The target was a 2Fe-2S ferredoxin-type domain-containing protein from Nitrospinota.

Target sequence: MLELQFTKQNRTIKAEPGETIREAAIRSKLSIYPHIFKILNCRGRGLCQSCTIKIVSGNAEPKNEIENQQLAKKLKKNPELRLACQVKVSDNMTIETHV

Starting minibinder sequence: PEHLSEEEQFAEILRMLRDAANQLPRSSRKYLFLLEILRERREEFYEYLRREGARRVMRETRQKIDNVLQ

The two are predicted to dock like this:
């Protein structure tokens, strides 16, 4: 069973291979959305940046086109950023939210 | 902003979102997303404004708009 460690929430949750980080977090009732973005997020449709995270350790698939487009400005300074709604879990990972 | 009522502050914030939506094609998924916020998430959004204050909510809403429109 894969595990995701969320550093700011100090929680580790189970994840199924192939689900997104966002989906795993919701299933375990762990909020990844900072502040107003609990309300103003696009609910995983790839239309916003509310689910931005940093993968601190662990292996993830390369960024997809949605991530490259949505995060273009931020990736210049922080190339490790991902969108939790776009990252499918395939390895144990340590994740920082609220970035 | 600090002299406005909470309801007036909220109306100003909603206007920011409506103006942003009007910059998008009306068939686009981003337009429909912003319209969803304006029509379906008002109560939760207003309660957040009451809790956090207009200055913070305006800043965060501006950031959201910039991210959506980029």
């Amino acid at each position: 069973m894969l595990e995701l460690q969320f550093t700011k929430q100090n929680r580790t949750i189970k994840a199924e291979p192939g689900e997104t980080i966002r989906e795993a977090a919701i299933r375990s009732k762990l909020s990844i959305y900072p502040h107003i973005f609990k309300i103003l997020n696009c609910r995983g449709r790839g239309l916003c940046q509310s689910c931005t995270i940093k993968i601190v350790s662990g292996n993830a698939e390369p960024k997809n086109e949605i991530e490259n487009q949505q995060l273009a400005k931020k990736l210049k300074k922080n190339p490790e950023l991902r969108l939790a709604c776009q990252v499918k879990v395939s390895d144990n990972m340590t994740i920082e939210t609220h970035v | 902003p600090e002299h406005l009522s909470e309801e007036e502050q909220f109306a100003e914030i909603l206007r920011m979102l409506r103006d942003a939506a009007n910059q998008l094609p009306r068939s686009s998924r981003k337009y429909l997303f912003l319209l969803e916020i304006l029509r379906e998430r008002r109560e939760e959004f207003y309660e957040y404004l009451r809790r956090e204050g207009a200055r913070r909510v305006m800043r965060e809403t501006r950031q959201k708009i910039d991210n959506v429109l980029q």

All structures and binding outcomes described here were predicted by computation, and none was measured.

The first trial changed glutamate 36 to aspartate in the binder's second helix, where Glu36 formed salt bridges with the target's Arg43 and Arg45. The variant was predicted to bind more weakly than the starting design, which remained the incumbent. It could not be placed reliably on the target, so its contacts were unknown. Aspartate keeps the charge but is one methylene shorter, and it may have fallen short of the two arginines.

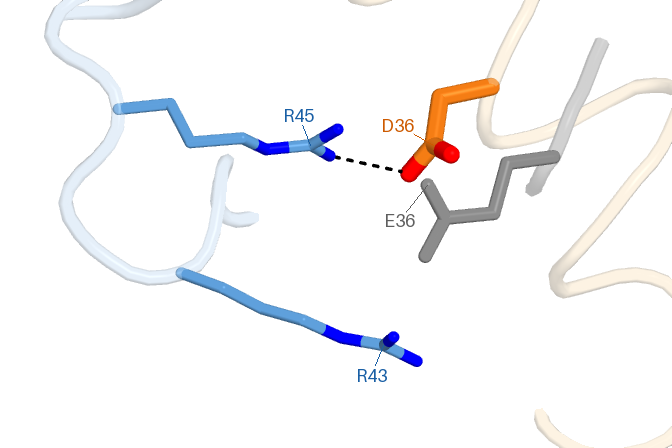
Glutamate 36 to aspartate, with the old side chain in gray, the new one in orange, and the target's Arg43 and Arg45 in blue. Only one of the repeated predictions is pictured each time, with dashes for its possible hydrogen bonds; a bond that most other predictions lack is treated as absent in the text.

The second trial took the same salt-bridging residue, glutamate 36, to methionine. Predicted binding was again weaker, and the model gave no trustworthy arrangement of the two chains. Methionine has the length that aspartate lacks but carries no charge, which suggested that reach alone was not enough beside this arginine pair.

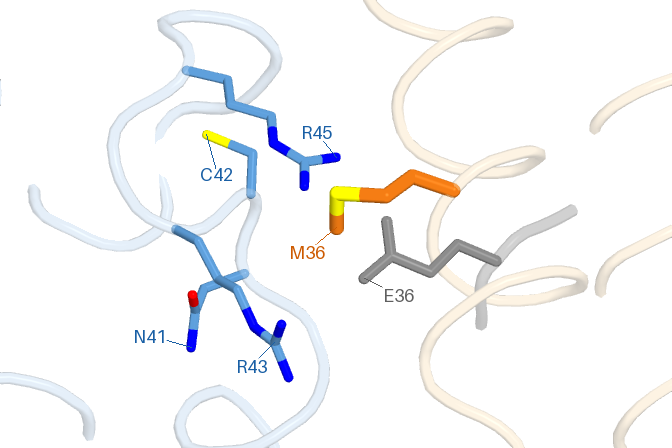
Glutamate 36 to methionine, shown with the target's Asn41, Cys42, Arg43 and Arg45.

In the binder's third helix, Glu60 rested against the target's Ile36, and the next trial changed glutamate 60 to lysine. This design was also expected to bind more weakly than the incumbent, and its position on the target was uncertain. The target carries several arginines and lysines around the site, so a reversal to positive charge here may have been unwelcome.

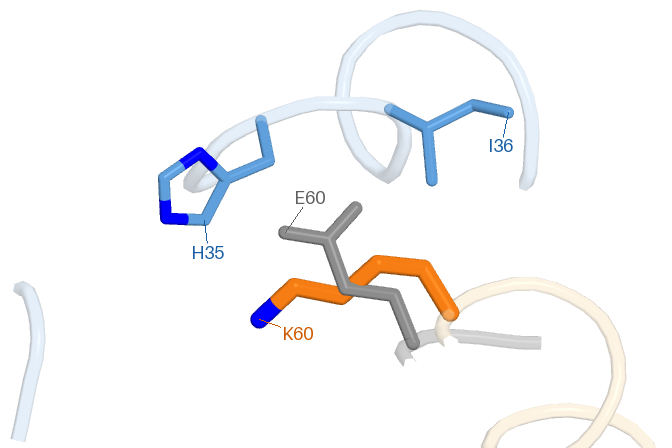
Glutamate 60 to lysine, beside the target's His35 and Ile36.

Isoleucine 37 to tryptophan altered a second-helix residue that lay against the target's Leu40. The prediction was for weaker binding, with no dependable model of the complex. An indole ring is far bulkier than an isoleucine side chain, and there was plausibly too little room for it between the helix and the target's loop.

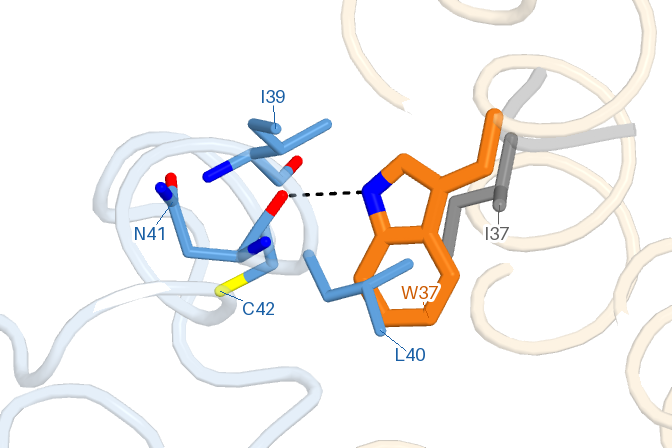
Isoleucine 37 to tryptophan, with the target's Ile39, Leu40, Asn41 and Cys42.

Next came threonine 61 to isoleucine, at a third-helix position that only grazed the target's Ile36 and Leu40. Predicted binding was essentially unchanged, and the incumbent stayed. Ile61 did settle against the target's Ile36, but the binder's Phe33 lost its contact with Leu40, and the binder's Gln70 lost a hydrogen bond to the target's Gln69 backbone. The local gain and these losses may have cancelled.

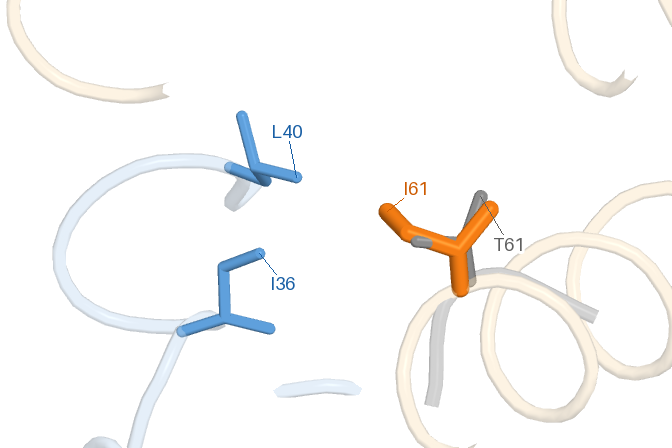
Threonine 61 to isoleucine, near the target's Ile36 and Leu40.

The sixth trial changed arginine 41 to glutamine in the second helix. Arg41 lay against the target's Ile39 and hydrogen-bonded to the backbone of Ile39 and Asn41, while sitting close to the like charges of Arg43 and Arg45. The glutamine variant was predicted to bind more weakly, and no reliable binding mode emerged. Any relief from charge repulsion was apparently outweighed, perhaps because the shorter side chain could not reach the same backbone groups.

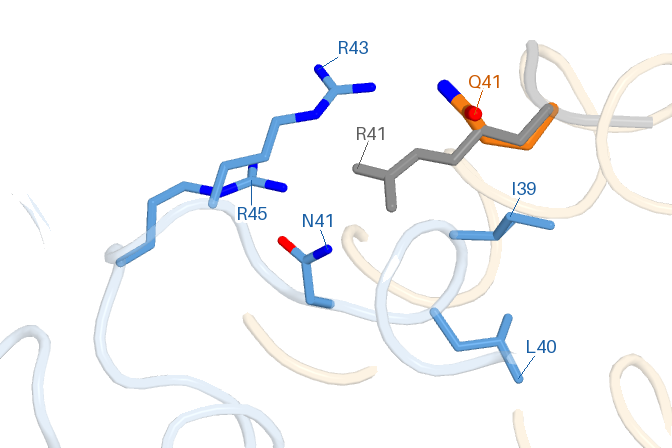
Arginine 41 to glutamine, with the target's Ile39, Leu40, Asn41, Arg43 and Arg45.

Glutamate 36 to glutamine returned to the binder's partner for the target's Arg43 and Arg45. Binding was computed to be weaker, and the complex was too uncertain to show contacts. Glutamine is nearly the same size as glutamate and can still form hydrogen bonds, but it is neutral. Together with the aspartate and methionine variants, this implied that the position needed both a negative charge and the full length of glutamate.

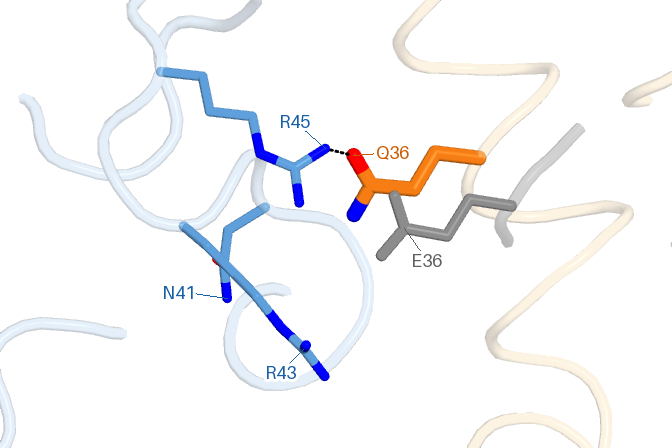
Glutamate 36 to glutamine, beside the target's Asn41, Arg43 and Arg45.

The following trial changed arginine 41 to phenylalanine, replacing the side chain that touched the target's Ile39 and bonded to the neighbouring backbone. It too was predicted to bind more weakly than the incumbent, without a well-defined placement. An aromatic ring could in principle cover an isoleucine, but it cannot donate hydrogen bonds to backbone carbonyls as a guanidinium group does, and that was probably the greater loss.

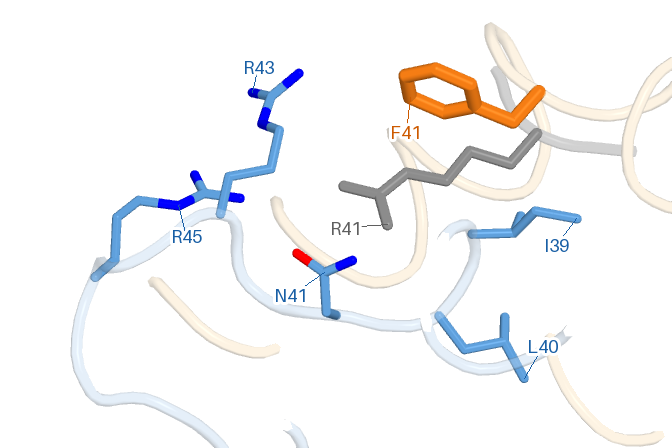
Arginine 41 to phenylalanine, shown with the target's Ile39, Leu40, Asn41, Arg43 and Arg45.

Arginine 41 to glycine removed that same side chain from beside the target's Ile39 and Asn41. Weaker binding was predicted, and the binder's position was again unresolved. Glycine offers no side chain for packing or hydrogen bonding, and it tends to loosen helices. With three such different replacements faring poorly, the simplest reading was that the arginine's hold on the target's backbone mattered more than its awkward proximity to other arginines.

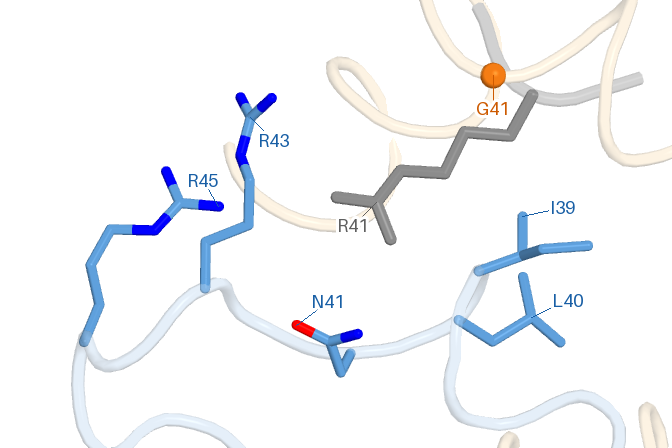
Arginine 41 to glycine, near the target's Ile39, Leu40, Asn41, Arg43 and Arg45.

One turn further along the second helix, Glu44 leaned on the target's Ile39, and the tenth trial changed glutamate 44 to methionine. The variant was predicted to bind about as tightly as the incumbent and was not kept. Met44 touched Ile39 just as the glutamate had, so a more hydrophobic side chain seemed to add little here.

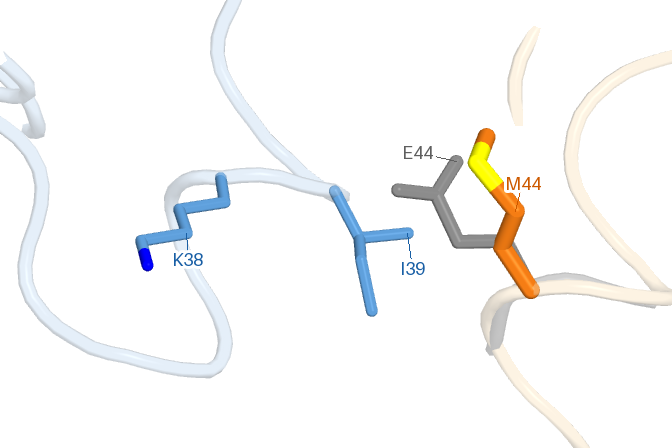
Glutamate 44 to methionine, with the target's Lys38 and Ile39.

Glutamate 44 to lysine then reversed the charge at that contact with the target's Ile39. This design was predicted to bind more tightly and became the incumbent. In its model Lys44 only brushed Ile39, and the binder's Lys64 no longer lay against the target's Cys48. These contacts did not explain the gain. Nor did removal of the negative charge seem sufficient, since methionine had removed it without effect.

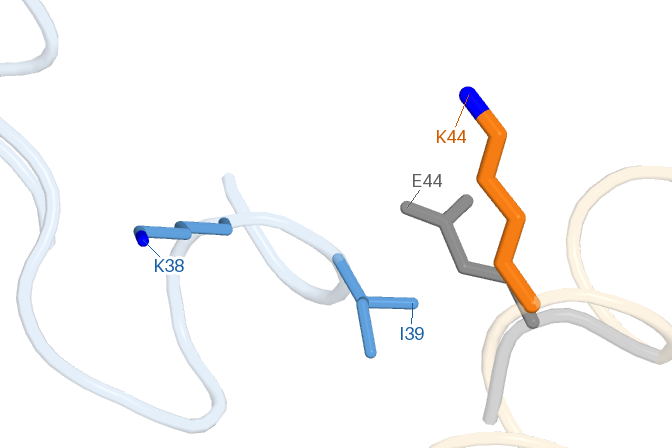
Glutamate 44 to lysine, with the target's Lys38 and Ile39.

With Lys44 in place, the next trial changed phenylalanine 45 to isoleucine, at a second-helix position where the ring touched the target's Ile36 and Leu40. Predicted binding was tighter, and this change was carried forward as well. Ile45 kept only the contact with Leu40. Elsewhere, the binder's Glu60 gained a contact with the target's His35 and a hydrogen bond to the backbone of Ile36, while the binder's Arg41 stopped pressing against the target's Arg43. The smaller side chain may have let the helices seat more comfortably, so that the benefit appeared at other positions.

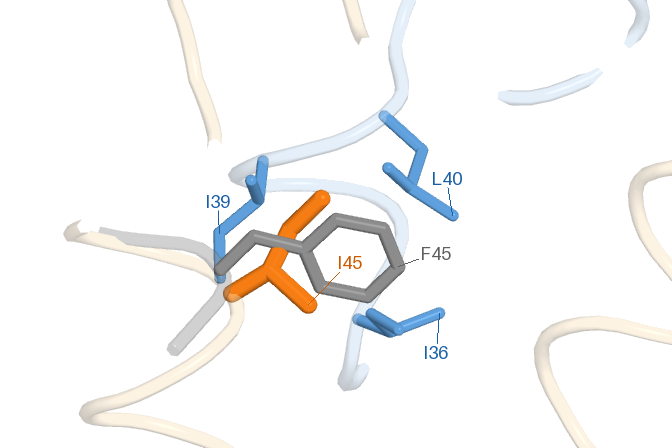
Phenylalanine 45 to isoleucine, beside the target's Ile36, Ile39 and Leu40.

Lysine 64 to phenylalanine was made in the third helix of the design carrying Lys44 and Ile45. In the starting complex, Lys64 had lain against the target's Phe37, Leu40 and Cys48, with hydrogen bonds to Ser50 and the Leu40 backbone, although the Cys48 contact had since gone. The variant was predicted to bind far more tightly and took over as the incumbent. Phe64 sat against the target's Phe37 and Leu40 and made neither hydrogen bond. The binder's Phe33 and Val68 both gained contacts with the target's Cys48, and its Asn67 gained a hydrogen bond to the target's Lys74. This largely nonpolar patch probably suited an aromatic ring better than a charged amine, which is costly to take out of water even when it finds hydrogen-bond partners.

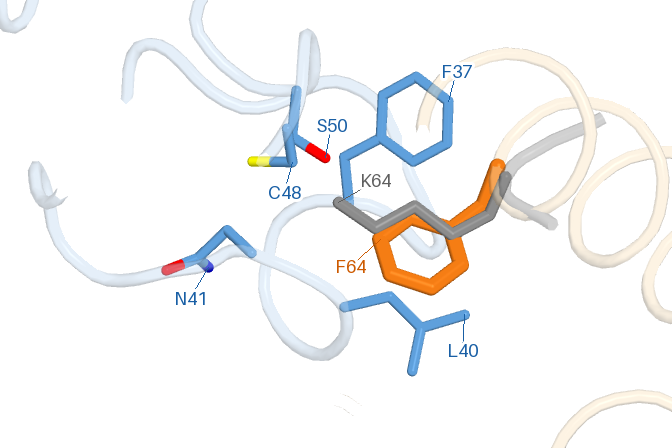
Lysine 64 to phenylalanine, among the target's Phe37, Leu40, Asn41, Cys48 and Ser50.

The fourteenth trial changed lysine 30 to glutamine, early in the second helix. In the incumbent, Lys30 lay along the target's Leu47 and hydrogen-bonded to the target's Gln70. There was no appreciable difference in predicted binding, so the lysine stayed. Gln30 only skimmed those two residues, and the binder's Val68 lost its contact with the target's Cys48, which suggested that these interactions contributed little.

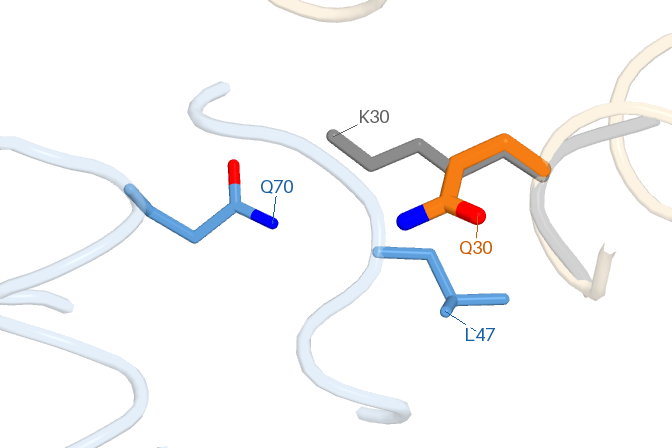
Lysine 30 to glutamine, with the target's Leu47 and Gln70.

Glutamate 60 to serine shortened a third-helix side chain that now touched the target's His35 and Ile36. Computed binding stayed about level, and the incumbent was retained. Ser60 kept the contact with His35 but not with Ile36. The acid therefore seemed dispensable, and the earlier lysine result more likely reflected what lysine brought than what glutamate had provided, though the two changes were made in different backgrounds.

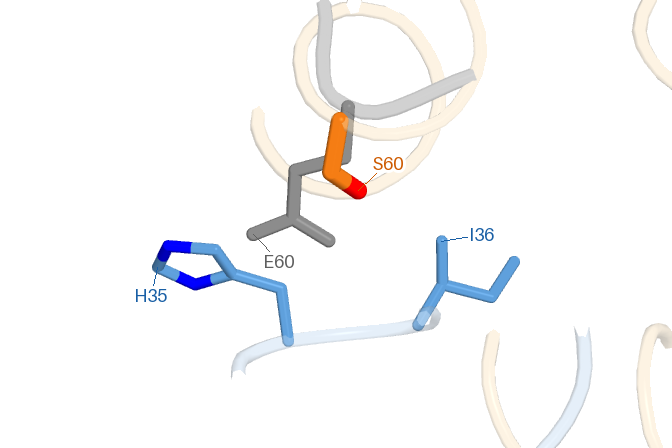
Glutamate 60 to serine, beside the target's His35 and Ile36.

Also in the third helix, valine 57 to serine replaced a residue in only glancing contact with the target's Ile36. This variant was predicted to bind far more weakly than the incumbent. Ser57 made no consistent contact with the target, and losses appeared across the interface: the binder's Phe33 left the target's Cys48, its Glu60 left the target's Ile36, and its Asn67 backbone lost a hydrogen bond to the target's Gln49. Val57 may have supported the packing of the binder's own helices, in which case a small polar replacement could have disturbed the whole binding face.

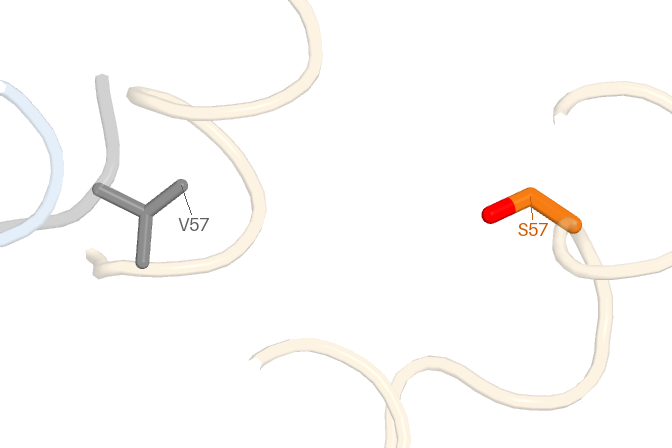
Valine 57 to serine, with the previous binder superimposed on the new pose and no target residue near enough to be drawn.

Arginine 29 to methionine changed a second-helix residue that rested on the target's Leu47 in the incumbent. The two designs were expected to bind about equally well, and the change was not adopted. Met29 kept the Leu47 contact, while the binder's Gln70 lost a hydrogen bond to the target's Gln49. The nonpolar stretch of either side chain was presumably enough to cover the leucine.

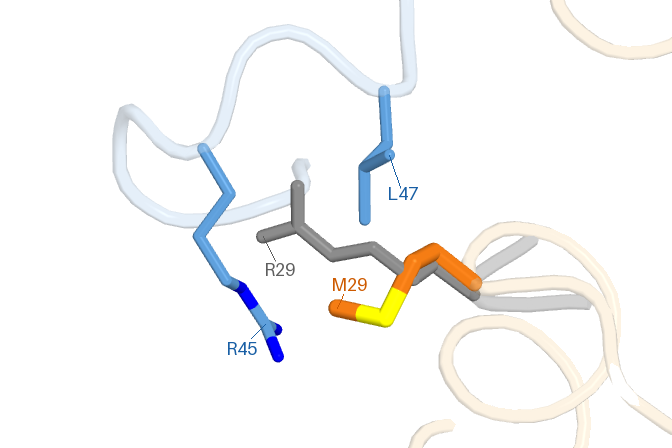
Arginine 29 to methionine, near the target's Arg45 and Leu47.

The best design in the series combined glutamate 44 to lysine, phenylalanine 45 to isoleucine and lysine 64 to phenylalanine. It was predicted to bind far more tightly than the starting design, and its interface was modelled with confidence.

Its sequence was: PEHLSEEEQFAEILRMLRDAANQLPRSSRKYLFLLEILRERREKIYEYLRREGARRVMRETRQFIDNVLQ

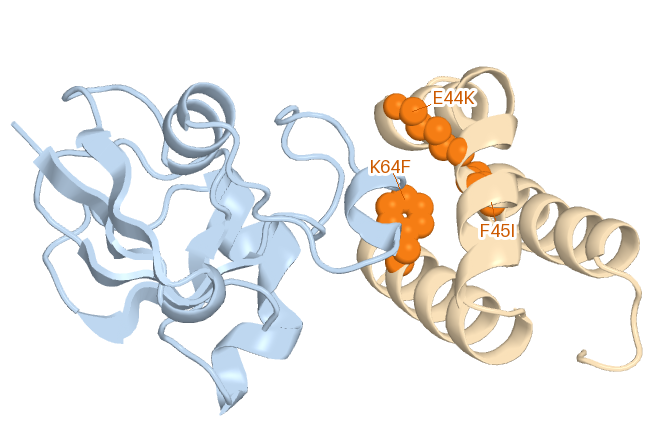
The whole final complex, with the target in pale blue, the binder in pale orange, and the side chains that differ from the start as orange spheres.

Overall, the predictions favored a binder that covered the target's Ile36, Phe37, Ile39 and Leu40 with nonpolar side chains of suitable size. That meant phenylalanine rather than lysine at binder position 64, against the target's Phe37 and Leu40, but isoleucine rather than a large aromatic at positions 37 and 45, both against Leu40. The binder's Phe33 and Tyr48 also lay broadly across the target, though neither was varied. On the polar side, the predictions favored glutamate at binder position 36 for the target's Arg43 and Arg45, and arginine at position 41 for the target's backbone at Ile39 and Asn41. Lysine was preferred at binder position 44 for reasons that stayed unclear, while positions 29, 30 and 61 tolerated the changes tried and position 60 accepted serine. The changes to avoid, by these predictions, were shortening or neutralizing the binder's Glu36, replacing its Arg41, putting lysine at position 60, and trading Val57 for a small polar residue, however little that valine touched the target.